The antibody Fv described here covered a surface made largely of loops on FAD synthase from the Patescibacteria group. Binding effects were assessed by scoring the interfaces of predicted complexes, so all structures and outcomes were computed rather than measured.

Target sequence: MKTVITFGTFDIFHKGHQSYLEQAKKLGNYLVVVVARDKTVEMVKNQKSVNSEQERIRTIKNNKISDKVILGNLRNKYAAIKKYKPTVIALGYDQKVNLAELKEKLKEFNLQIKIVRMKSYKPEIYKSSKLKDKL

Starting design: VH: QVQLVQSGAEVKKPGASVKVSCKAFGYDFDFNFMHWVRQAPGQGLEWVGWIIPETGKTRYAQKFQGRVTMTRDTSISTAYMELSRLRSDDTAVYYCARQNILNLPKLDSWGQGTMVTVSS VL: DIQMTQSPSSVSASVGDRVTIACQASQYVSKSLNWYQQRPGKAPQLLIYAANKLQSGVPSRFSGSGSGTDFTLTINSLQPEDFATYYCQQIYDHRPTFGGGTKLEIK

Computed backbone of the complex, before any changes:
Amino acid sequence: MKTVITFGTFDIFHKGHQSYLEQAKKLGNYLVVVVARDKTVEMVKNQKSVNSEQERIRTIKNNKISDKVILGNLRNKYAAIKKYKPTVIALGYDQKVNLAELKEKLKEFNLQIKIVRMKSYKPEIYKSSKLKDKL
Amino acid sequence: QVQLVQSGAEVKKPGASVKVSCKAFGYDFDFNFMHWVRQAPGQGLEWVGWIIPETGKTRYAQKFQGRVTMTRDTSISTAYMELSRLRSDDTAVYYCARQNILNLPKLDSWGQGTMVTVSS
Amino acid sequence: DIQMTQSPSSVSASVGDRVTIACQASQYVSKSLNWYQQRPGKAPQLLIYAANKLQSGVPSRFSGSGSGTDFTLTINSLQPEDFATYYCQQIYDHRPTFGGGTKLEIK
């Protein structure tokens, strides 16, 4: 089994999100999607999500691309990686991630994981406000 | 350039309905919020609601719940706001305003406004 | 709904003055606080977003500060074109609400 894990908010689901999940699924044969908690979204984006974390999970489950959909851990952002021990971590093409910290945590967990960035889909339309996400 | 062009002024009697249109230019209409904001003469700005054109999802201010309906036609990049059971205190300028879903939240483009007058 | 209290309701000032307008939210809104300028007979125009970020094309004499519940708009070296009404707006919970406005008049 080649497990892929990916992360996101997925507040207002659109074709960019669909492309993202389809790309992530193709990196393996079992896709785990970790959905950001409402509180995490408020802390990171300075705004509430439009849809609750339960609505966001339901939307992703109904999309039928992923094999498992879970809520993120409020206290340990690496909990899903430790639990599912994926072969691949799929990131958005411009998703802000401290790669050095992530790689050190993977060594701590004794995991051999490939980190892959997804390609953008119509970036002039779906390129999220990535500059504001870095604030 | 982003531009929002609204339908012309309306004069209505109490109890009637009004439907205001807002045609969008210069951006992808589907993947934005379209807000509606009104301003009674000499008064401040009051949010009425928004629609997400791609999904048709709406959210309305509680004051207007049950009286307002927001719709869109994505084929012509046009949003609509319909307000029913009009009262004299619904007399206002009604603005549409865009929020780009992908940016930090702000209403960065506004229509010219549509005056709606409700009088007996 | 999150209520926005704006003060003062009006201010008289002279060209070259420094003017400060306050805005208070009834609940935490992080930095999701915008400022708009409205000239008589015109639609509002965005000045400041995310509490302290200037919208493109807005002169640097405008600045914003604050986070949480307390925010300010400052206009340094007031110009004749700045005589307008100013509104704050929270957009934290996707149910935006506006302050009551501050009318800036020339002395």
């Amino acid at each position: 089994m080649k497990t892929v894990i990916t992360f996101g908010t997925f507040d207002i689901f659109h074709k960019g999100h669909q492309s993202y999940l389809e790309q992530a699924k193709k990196l393996g044969n079992y896709l785990v999607v970790v959905v950001a908690r409402d509180k995490t979204v408020e802390m990171v984006k300075n705004q509430k999500s439009v849809n609750s974390e339960q609505e966001r999970i339901r939307t992703i489950k109904n999309n039928k691309i992923s094999d498992k959909v879970i809520l993120g851990n409020l206290r340990n952002k690496y909990a899903a990686i430790k639990k599912y021990k994926p072969t691949v971590i799929a990131l958005g093409y411009d998703q802000k991630v401290n790669l050095a910290e992530l790689k050190e945590k993977l060594k701590e967990f004794n995991l051999q994981i490939k980190i892959v960035r997804m390609k953008s889909y119509k970036p002039e339309i779906y390129k999220s406000s990535k500059l504001k996400d870095k604030l | 350039q982003v531009q929002l062009v609204q339908s012309g002024a309306e004069v209505k009697k109490p109890g009637a309905s009004v439907k205001v249109s807002c045609k969008a230019f210069g951006y992808d209409f589907d993947f934005n919020f379209m807000h509606w904001v009104r301003q009674a003469p000499g008064q401040g700005l009051e949010w009425v609601g928004w629609i997400i054109p791609e999904t048709g999802k709406t959210r309305y201010a509680q004051k207007f719940q049950g009286r307002v309906t927001m719709t869109r036609d994505t084929s012509i990049s046009t949003a609509y706001m319909e307000l029913s059971r009009l009262r004299s205190d619904d007399t206002a300028v009604y603005y549409c305003a865009r929020q780009n879903i992908l940016n930090l939240p702000k209403l960065d483009s506004w229509g010219q406004g549509t005056m709606v007058t409700v009088s007996s | 709904d999150i209520q926005m209290t704006q003060s003062p309701s009006s201010v008289s000032a002279s060209v070259g003055d420094r003017v400060t307008i306050a805005c208070q939210a009834s609940q935490y809104v992080s930095k999701s606080l915008n400022w708009y300028q409205q000239r008589p007979g015109k639609a509002p125009q965005l000045l400041i977003y995310a509490a302290n970020k200037l919208q493109s094309g807005v002169p640097s004499r405008f600045s914003g500060s604050g986070s949480g519940t307390d925010f300010t708009l400052t206009i340094n070296s007031l110009q004749p074109e700045d005589f307008a009404t100013y509104y704050c707006q929270q957009i934290y919970d996707h149910r935006p609400t506006f302050g009551g406005g501050t009318k800036l008049e020339i002395k």

Binder residues are marked HC (heavy chain) or LC (light chain), and numbering is sequential along each chain. At the start, HC loops covered target Ile12, His14 and residues near the C-terminus, while both chains met the target stretch from Glu42 to Asn51. Each variant was made from, and compared with, the best design so far, termed the current lead.

## Variant 1: HC Phe31Tyr

HC Phe31Tyr, in CDR-H1, left the modelled interface about as good as before and was not kept. Phenylalanine had rested against target His14, Ile125 and Tyr126. In a shifted pose, tyrosine touched only His14 but also hydrogen-bonded to it, while HC Leu104 lost target Leu135. The added bond may have offset the reduced packing.

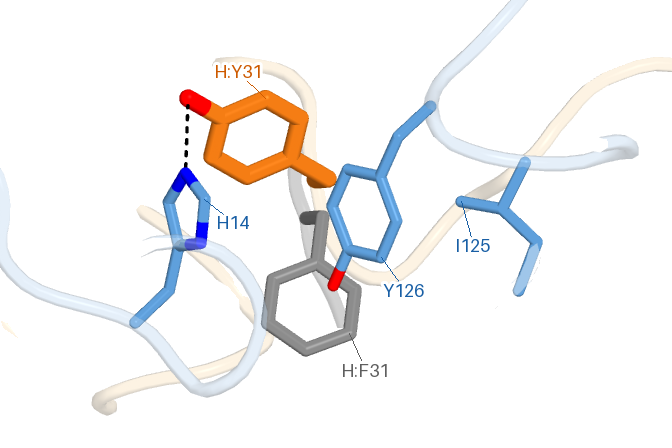
HC Phe31Tyr, with the old side chain in gray, the new one in orange, and target His14, Ile125 and Tyr126 in blue. Each close-up shows one of several predicted models, with close polar atoms joined by dashes; only those that persist from model to model count as bonds in the text.

## Variant 2: LC Val29Phe

The CDR-L1 replacement LC Val29Phe made no appreciable difference, and the starting design remained the current lead. Valine had grazed target Asn46, whereas phenylalanine found no lasting partner. The pose moved, and HC packing gained at target Tyr121 and His14 apparently balanced losses at Ile12, Tyr126 and Leu135.

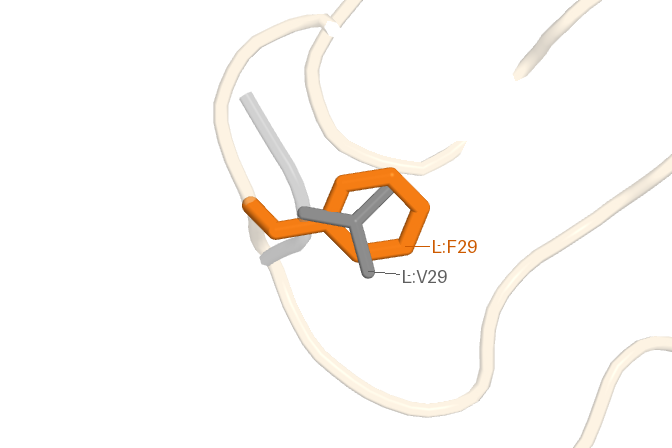
LC Val29Phe, with the old binder overlaid on the new pose and no target residue near enough to draw.

## Variant 3: HC Ile101Val

With HC Ile101Val in CDR-H3, the modelled interface neither improved nor deteriorated, so isoleucine stayed. Valine, one carbon smaller, gave up the packing against target Ile12 and only brushed target Lys45. HC Arg59 also lost its hydrogen bond to the target Val50 backbone. Neither contact seemed essential in this setting.

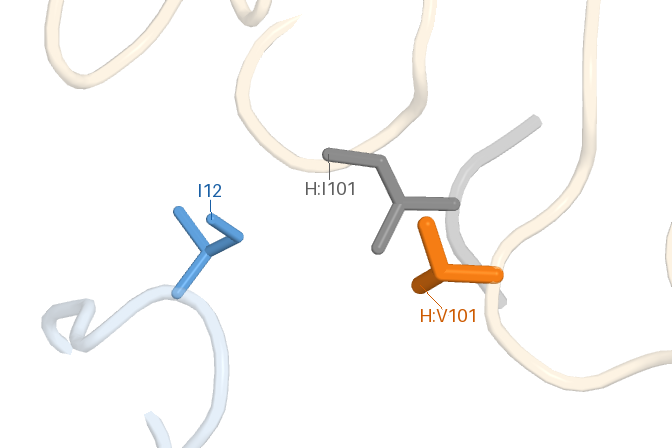
HC Ile101Val beside target Ile12.

## Variant 4: LC His94Ser

The modelled interface deteriorated with LC His94Ser, in CDR-L3, and the replacement was dropped. Histidine had lain against target Gln47 and Val50 and hydrogen-bonded to the backbone of target Lys48. Serine was probably too short to do the same, although the variant gave no reliable pose in which to check.

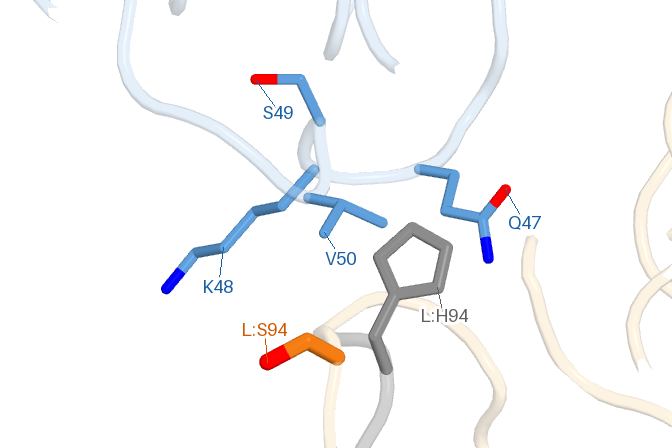
LC His94Ser with target Gln47, Lys48, Ser49 and Val50.

## Variant 5: LC Tyr92His

LC Tyr92His, in the same loop, caused the modelled interface to deteriorate and was discarded. Tyrosine had hydrogen-bonded to target Glu42, packed along target Asn46, Gln47 and Lys48, and paired its backbone with that of Lys48. The histidine variant could not be placed with confidence. Its smaller ring plausibly lacked the surface and reach of the phenol.

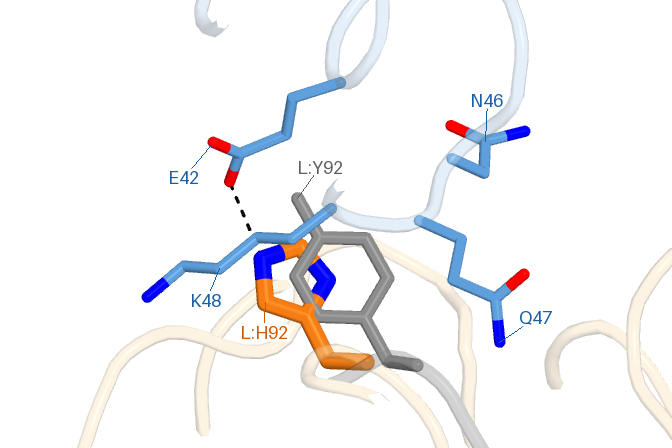
LC Tyr92His with target Glu42, Asn46, Gln47 and Lys48.

## Variant 6: HC Glu54Ile

HC Glu54Ile, in CDR-H2, improved the modelled interface, and this variant became the current lead. Glutamate had scarcely reached target His14 and Lys15, whereas isoleucine settled against His14, suggesting that a nonpolar side chain suited the ring. The pose also shifted: the HC Ile101 backbone and HC Leu104 engaged target Lys45, while CDR-H3 contacts with target Tyr126 and Leu135 lapsed.

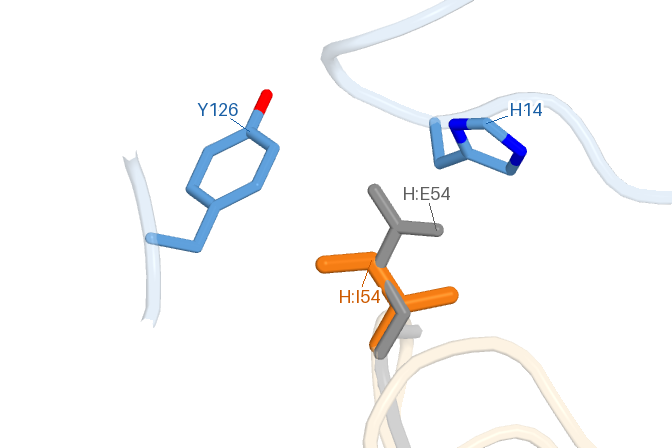
HC Glu54Ile near target His14 and Tyr126, with the old binder overlaid on the new pose.

## Variant 7: HC Leu104Tyr

After HC Leu104Tyr in CDR-H3, the modelled interface deteriorated, so leucine was retained. It had leaned on target Lys45, but tyrosine made no persistent contact, and the hydrogen bond from the HC Ile101 backbone to Lys45 disappeared. The larger, stiffer side chain may have fitted this part of the loop poorly.

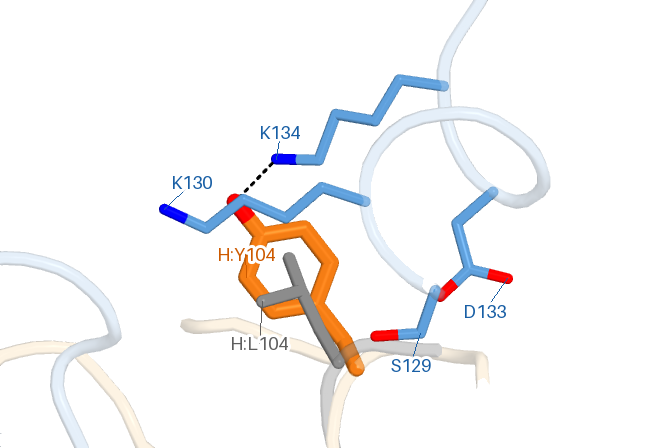
HC Leu104Tyr near target Ser129, Lys130, Asp133 and Lys134, with the old binder superimposed on the new pose.

## Variant 8: HC Pro53Ala

The CDR-H2 replacement HC Pro53Ala improved the modelled interface and was carried forward. Neither residue touched the target consistently, so the effect was presumably indirect, perhaps through release of proline's backbone constraint. In the altered pose, HC Lys57 formed a hydrogen bond with target Asn51 and a salt bridge with target Glu55, and HC Ile101 met target Ile12. The CDR-H3 contacts with target Lys45 were lost, as was the LC Ser30 hydrogen bond to target Asn46.

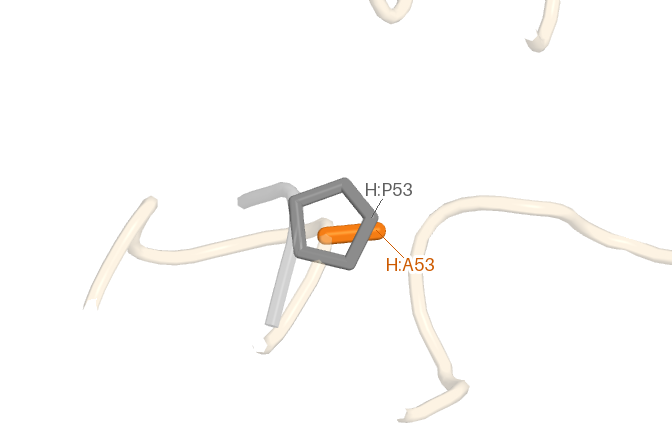
HC Pro53Ala, with the old binder overlaid on the new pose and no target residue within drawing range.

## Variant 9: HC Asn103Arg

With HC Asn103Arg in CDR-H3, the modelled interface improved, giving a new current lead. Asparagine had lacked a stable partner, but arginine lay against target Asp133, whose negative charge likely suited a long, basic side chain. Backbone hydrogen bonds formed on either side, from HC Leu102 to target Leu135 and from HC Leu104 to Asp133. HC Ile54 also reached target Ile12.

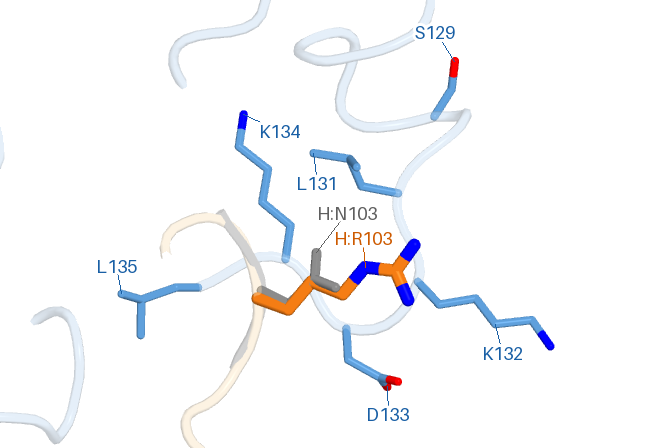
HC Asn103Arg with target Ser129 and Leu131 through Leu135.

## Variant 10: HC Phe31Tyr, Ile52Val and Arg103Asn

When HC Phe31Tyr, Ile52Val and Arg103Asn were combined, the modelled interface deteriorated, and none was kept. HC Tyr31 preserved contact with target His14 and Tyr126, as did HC Val52, in CDR-H2, with target Ile12. Asparagine, however, let go of target Asp133, and both flanking backbone bonds vanished. That reversion was the likeliest cause, though it was not isolated here and HC Ile54 also lost target Ile12.

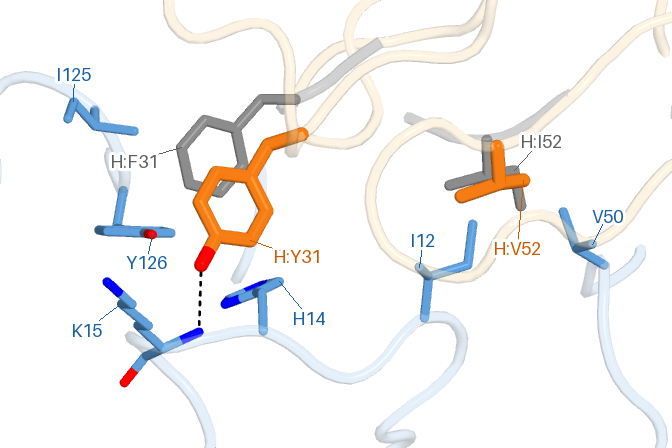
HC Phe31Tyr and Ile52Val with target Ile12, His14, Lys15, Val50, Ile125 and Tyr126.

## Variant 11: HC Ile54Glu, Ile101Val and Arg103Asn

Together, HC Ile54Glu, Ile101Val and Arg103Asn made the modelled interface deteriorate, and the current lead stood. Glutamate kept target His14 but lost target Ile12, which valine still touched. Asparagine left target Asp133 and merely skimmed Lys130 and Leu131, and the two backbone bonds were again absent. Undoing two favorable replacements probably explained the result, although their shares could not be separated.

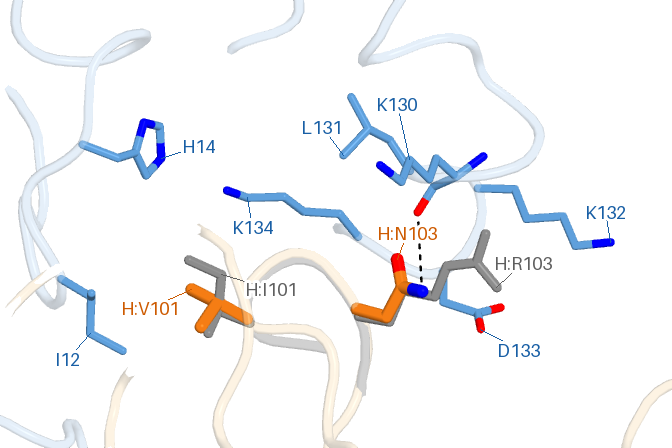
HC Arg103Asn and Ile101Val with target Ile12, His14 and Lys130 through Lys134.

## Variant 12: HC Lys57Asn, LC Ser30Gln and LC His94Glu

On introduction of HC Lys57Asn, LC Ser30Gln and LC His94Glu, the modelled interface deteriorated sharply, and the set was rejected. In the current lead, the lysine bonded to target Asn51 and Glu55, the serine touched target Asn46, and the histidine held target Lys48 and Val50. No dependable pose emerged for the variant. Losing a salt bridge along with an already sensitive histidine could account for this, but no single replacement could be blamed.

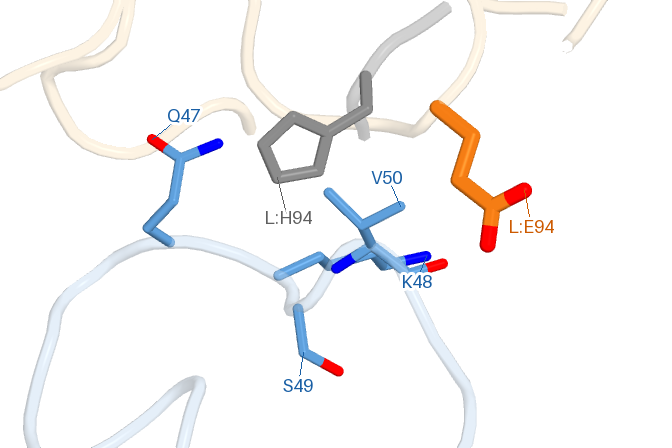
LC His94Glu near target Gln47 through Val50, with the variant overlaid on the earlier design's pose.

## Variant 13: HC Asp30Glu, Phe31Tyr and Thr55Asn

HC Asp30Glu and Phe31Tyr in CDR-H1, joined by HC Thr55Asn in CDR-H2, improved the modelled interface, and all three entered the current lead. HC position 30 still had no regular contact, and position 55 remained at the fringe of target Ile12. Tyrosine kept target His14 but not Tyr126. Elsewhere, HC Leu102 gained target His14 and HC Ile54 lost target Ile12. These contacts did not clearly explain the gain.

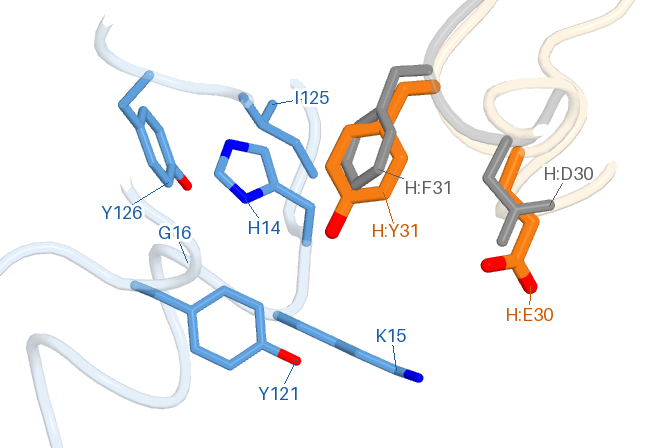
HC Phe31Tyr and Asp30Glu with target His14, Lys15, Gly16, Tyr121, Ile125 and Tyr126.

## Variant 14: LC Ser32Gly

Following LC Ser32Gly in CDR-L1, the modelled interface deteriorated, and serine was retained. It had hydrogen-bonded to target Gln47, whereas glycine only grazed target Asn46. The LC Tyr92 backbone bond to Gln47 and the HC Lys57 salt bridge were among the further losses, despite new CDR-L1 contacts with Asn46. The serine hydroxyl may have helped to hold Gln47 in place.

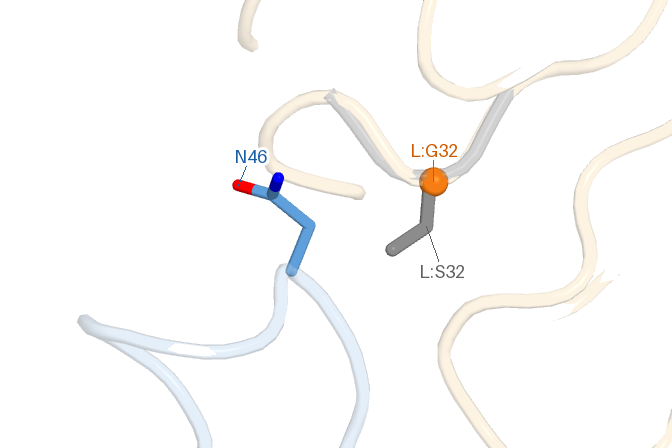
LC Ser32Gly beside target Asn46, with the old binder superimposed on the new pose.

## The best design and its interface

Variant 13 ranked best overall, with a modelled interface that was confidently predicted and greatly improved over the start. It carried HC Asp30Glu, Phe31Tyr, Pro53Ala, Glu54Ile, Thr55Asn and Asn103Arg.

Final design: VH: QVQLVQSGAEVKKPGASVKVSCKAFGYDFEYNFMHWVRQAPGQGLEWVGWIIAINGKTRYAQKFQGRVTMTRDTSISTAYMELSRLRSDDTAVYYCARQNILRLPKLDSWGQGTMVTVSS VL: DIQMTQSPSSVSASVGDRVTIACQASQYVSKSLNWYQQRPGKAPQLLIYAANKLQSGVPSRFSGSGSGTDFTLTINSLQPEDFATYYCQQIYDHRPTFGGGTKLEIK

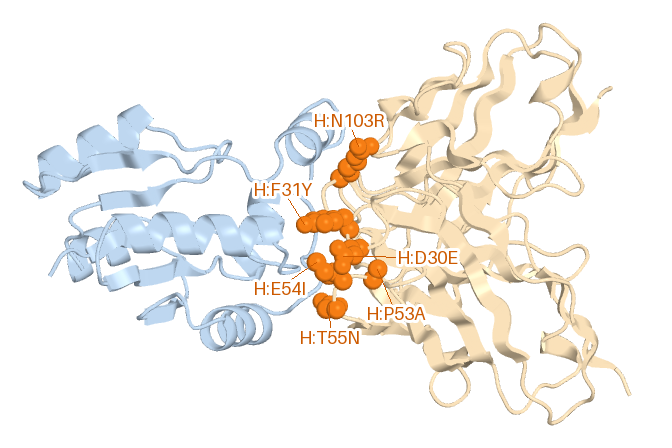
The final complex, with the target in pale blue, the binder in pale orange and side chains that differ from the start as orange spheres.

The predictions favored a binder that engaged three areas. At target Ile12 and His14, they favored aromatic or aliphatic packing from HC Tyr31, Phe33, Ile52, Ile54, Ile101 and Leu102, with alanine rather than proline at HC position 53. Along target Glu42 to Glu55, they favored rings able to pack and hydrogen-bond, LC Tyr92 and His94, supported by the hydroxyl of LC Ser32 and the positive charge of HC Lys57. At the target's C-terminus, they favored basic HC Arg103, which joined HC Lys106 in salt bridges to target Asp133, flanked by backbone bonds from HC Leu102 and Leu104.

Conservative replacements at HC positions 31 and 101 were tolerated singly. The choices to avoid, by these predictions, were the smaller residues tried at LC positions 32, 92 and 94, tyrosine at HC position 104, and a return to glutamate at HC position 54 or asparagine at HC position 103.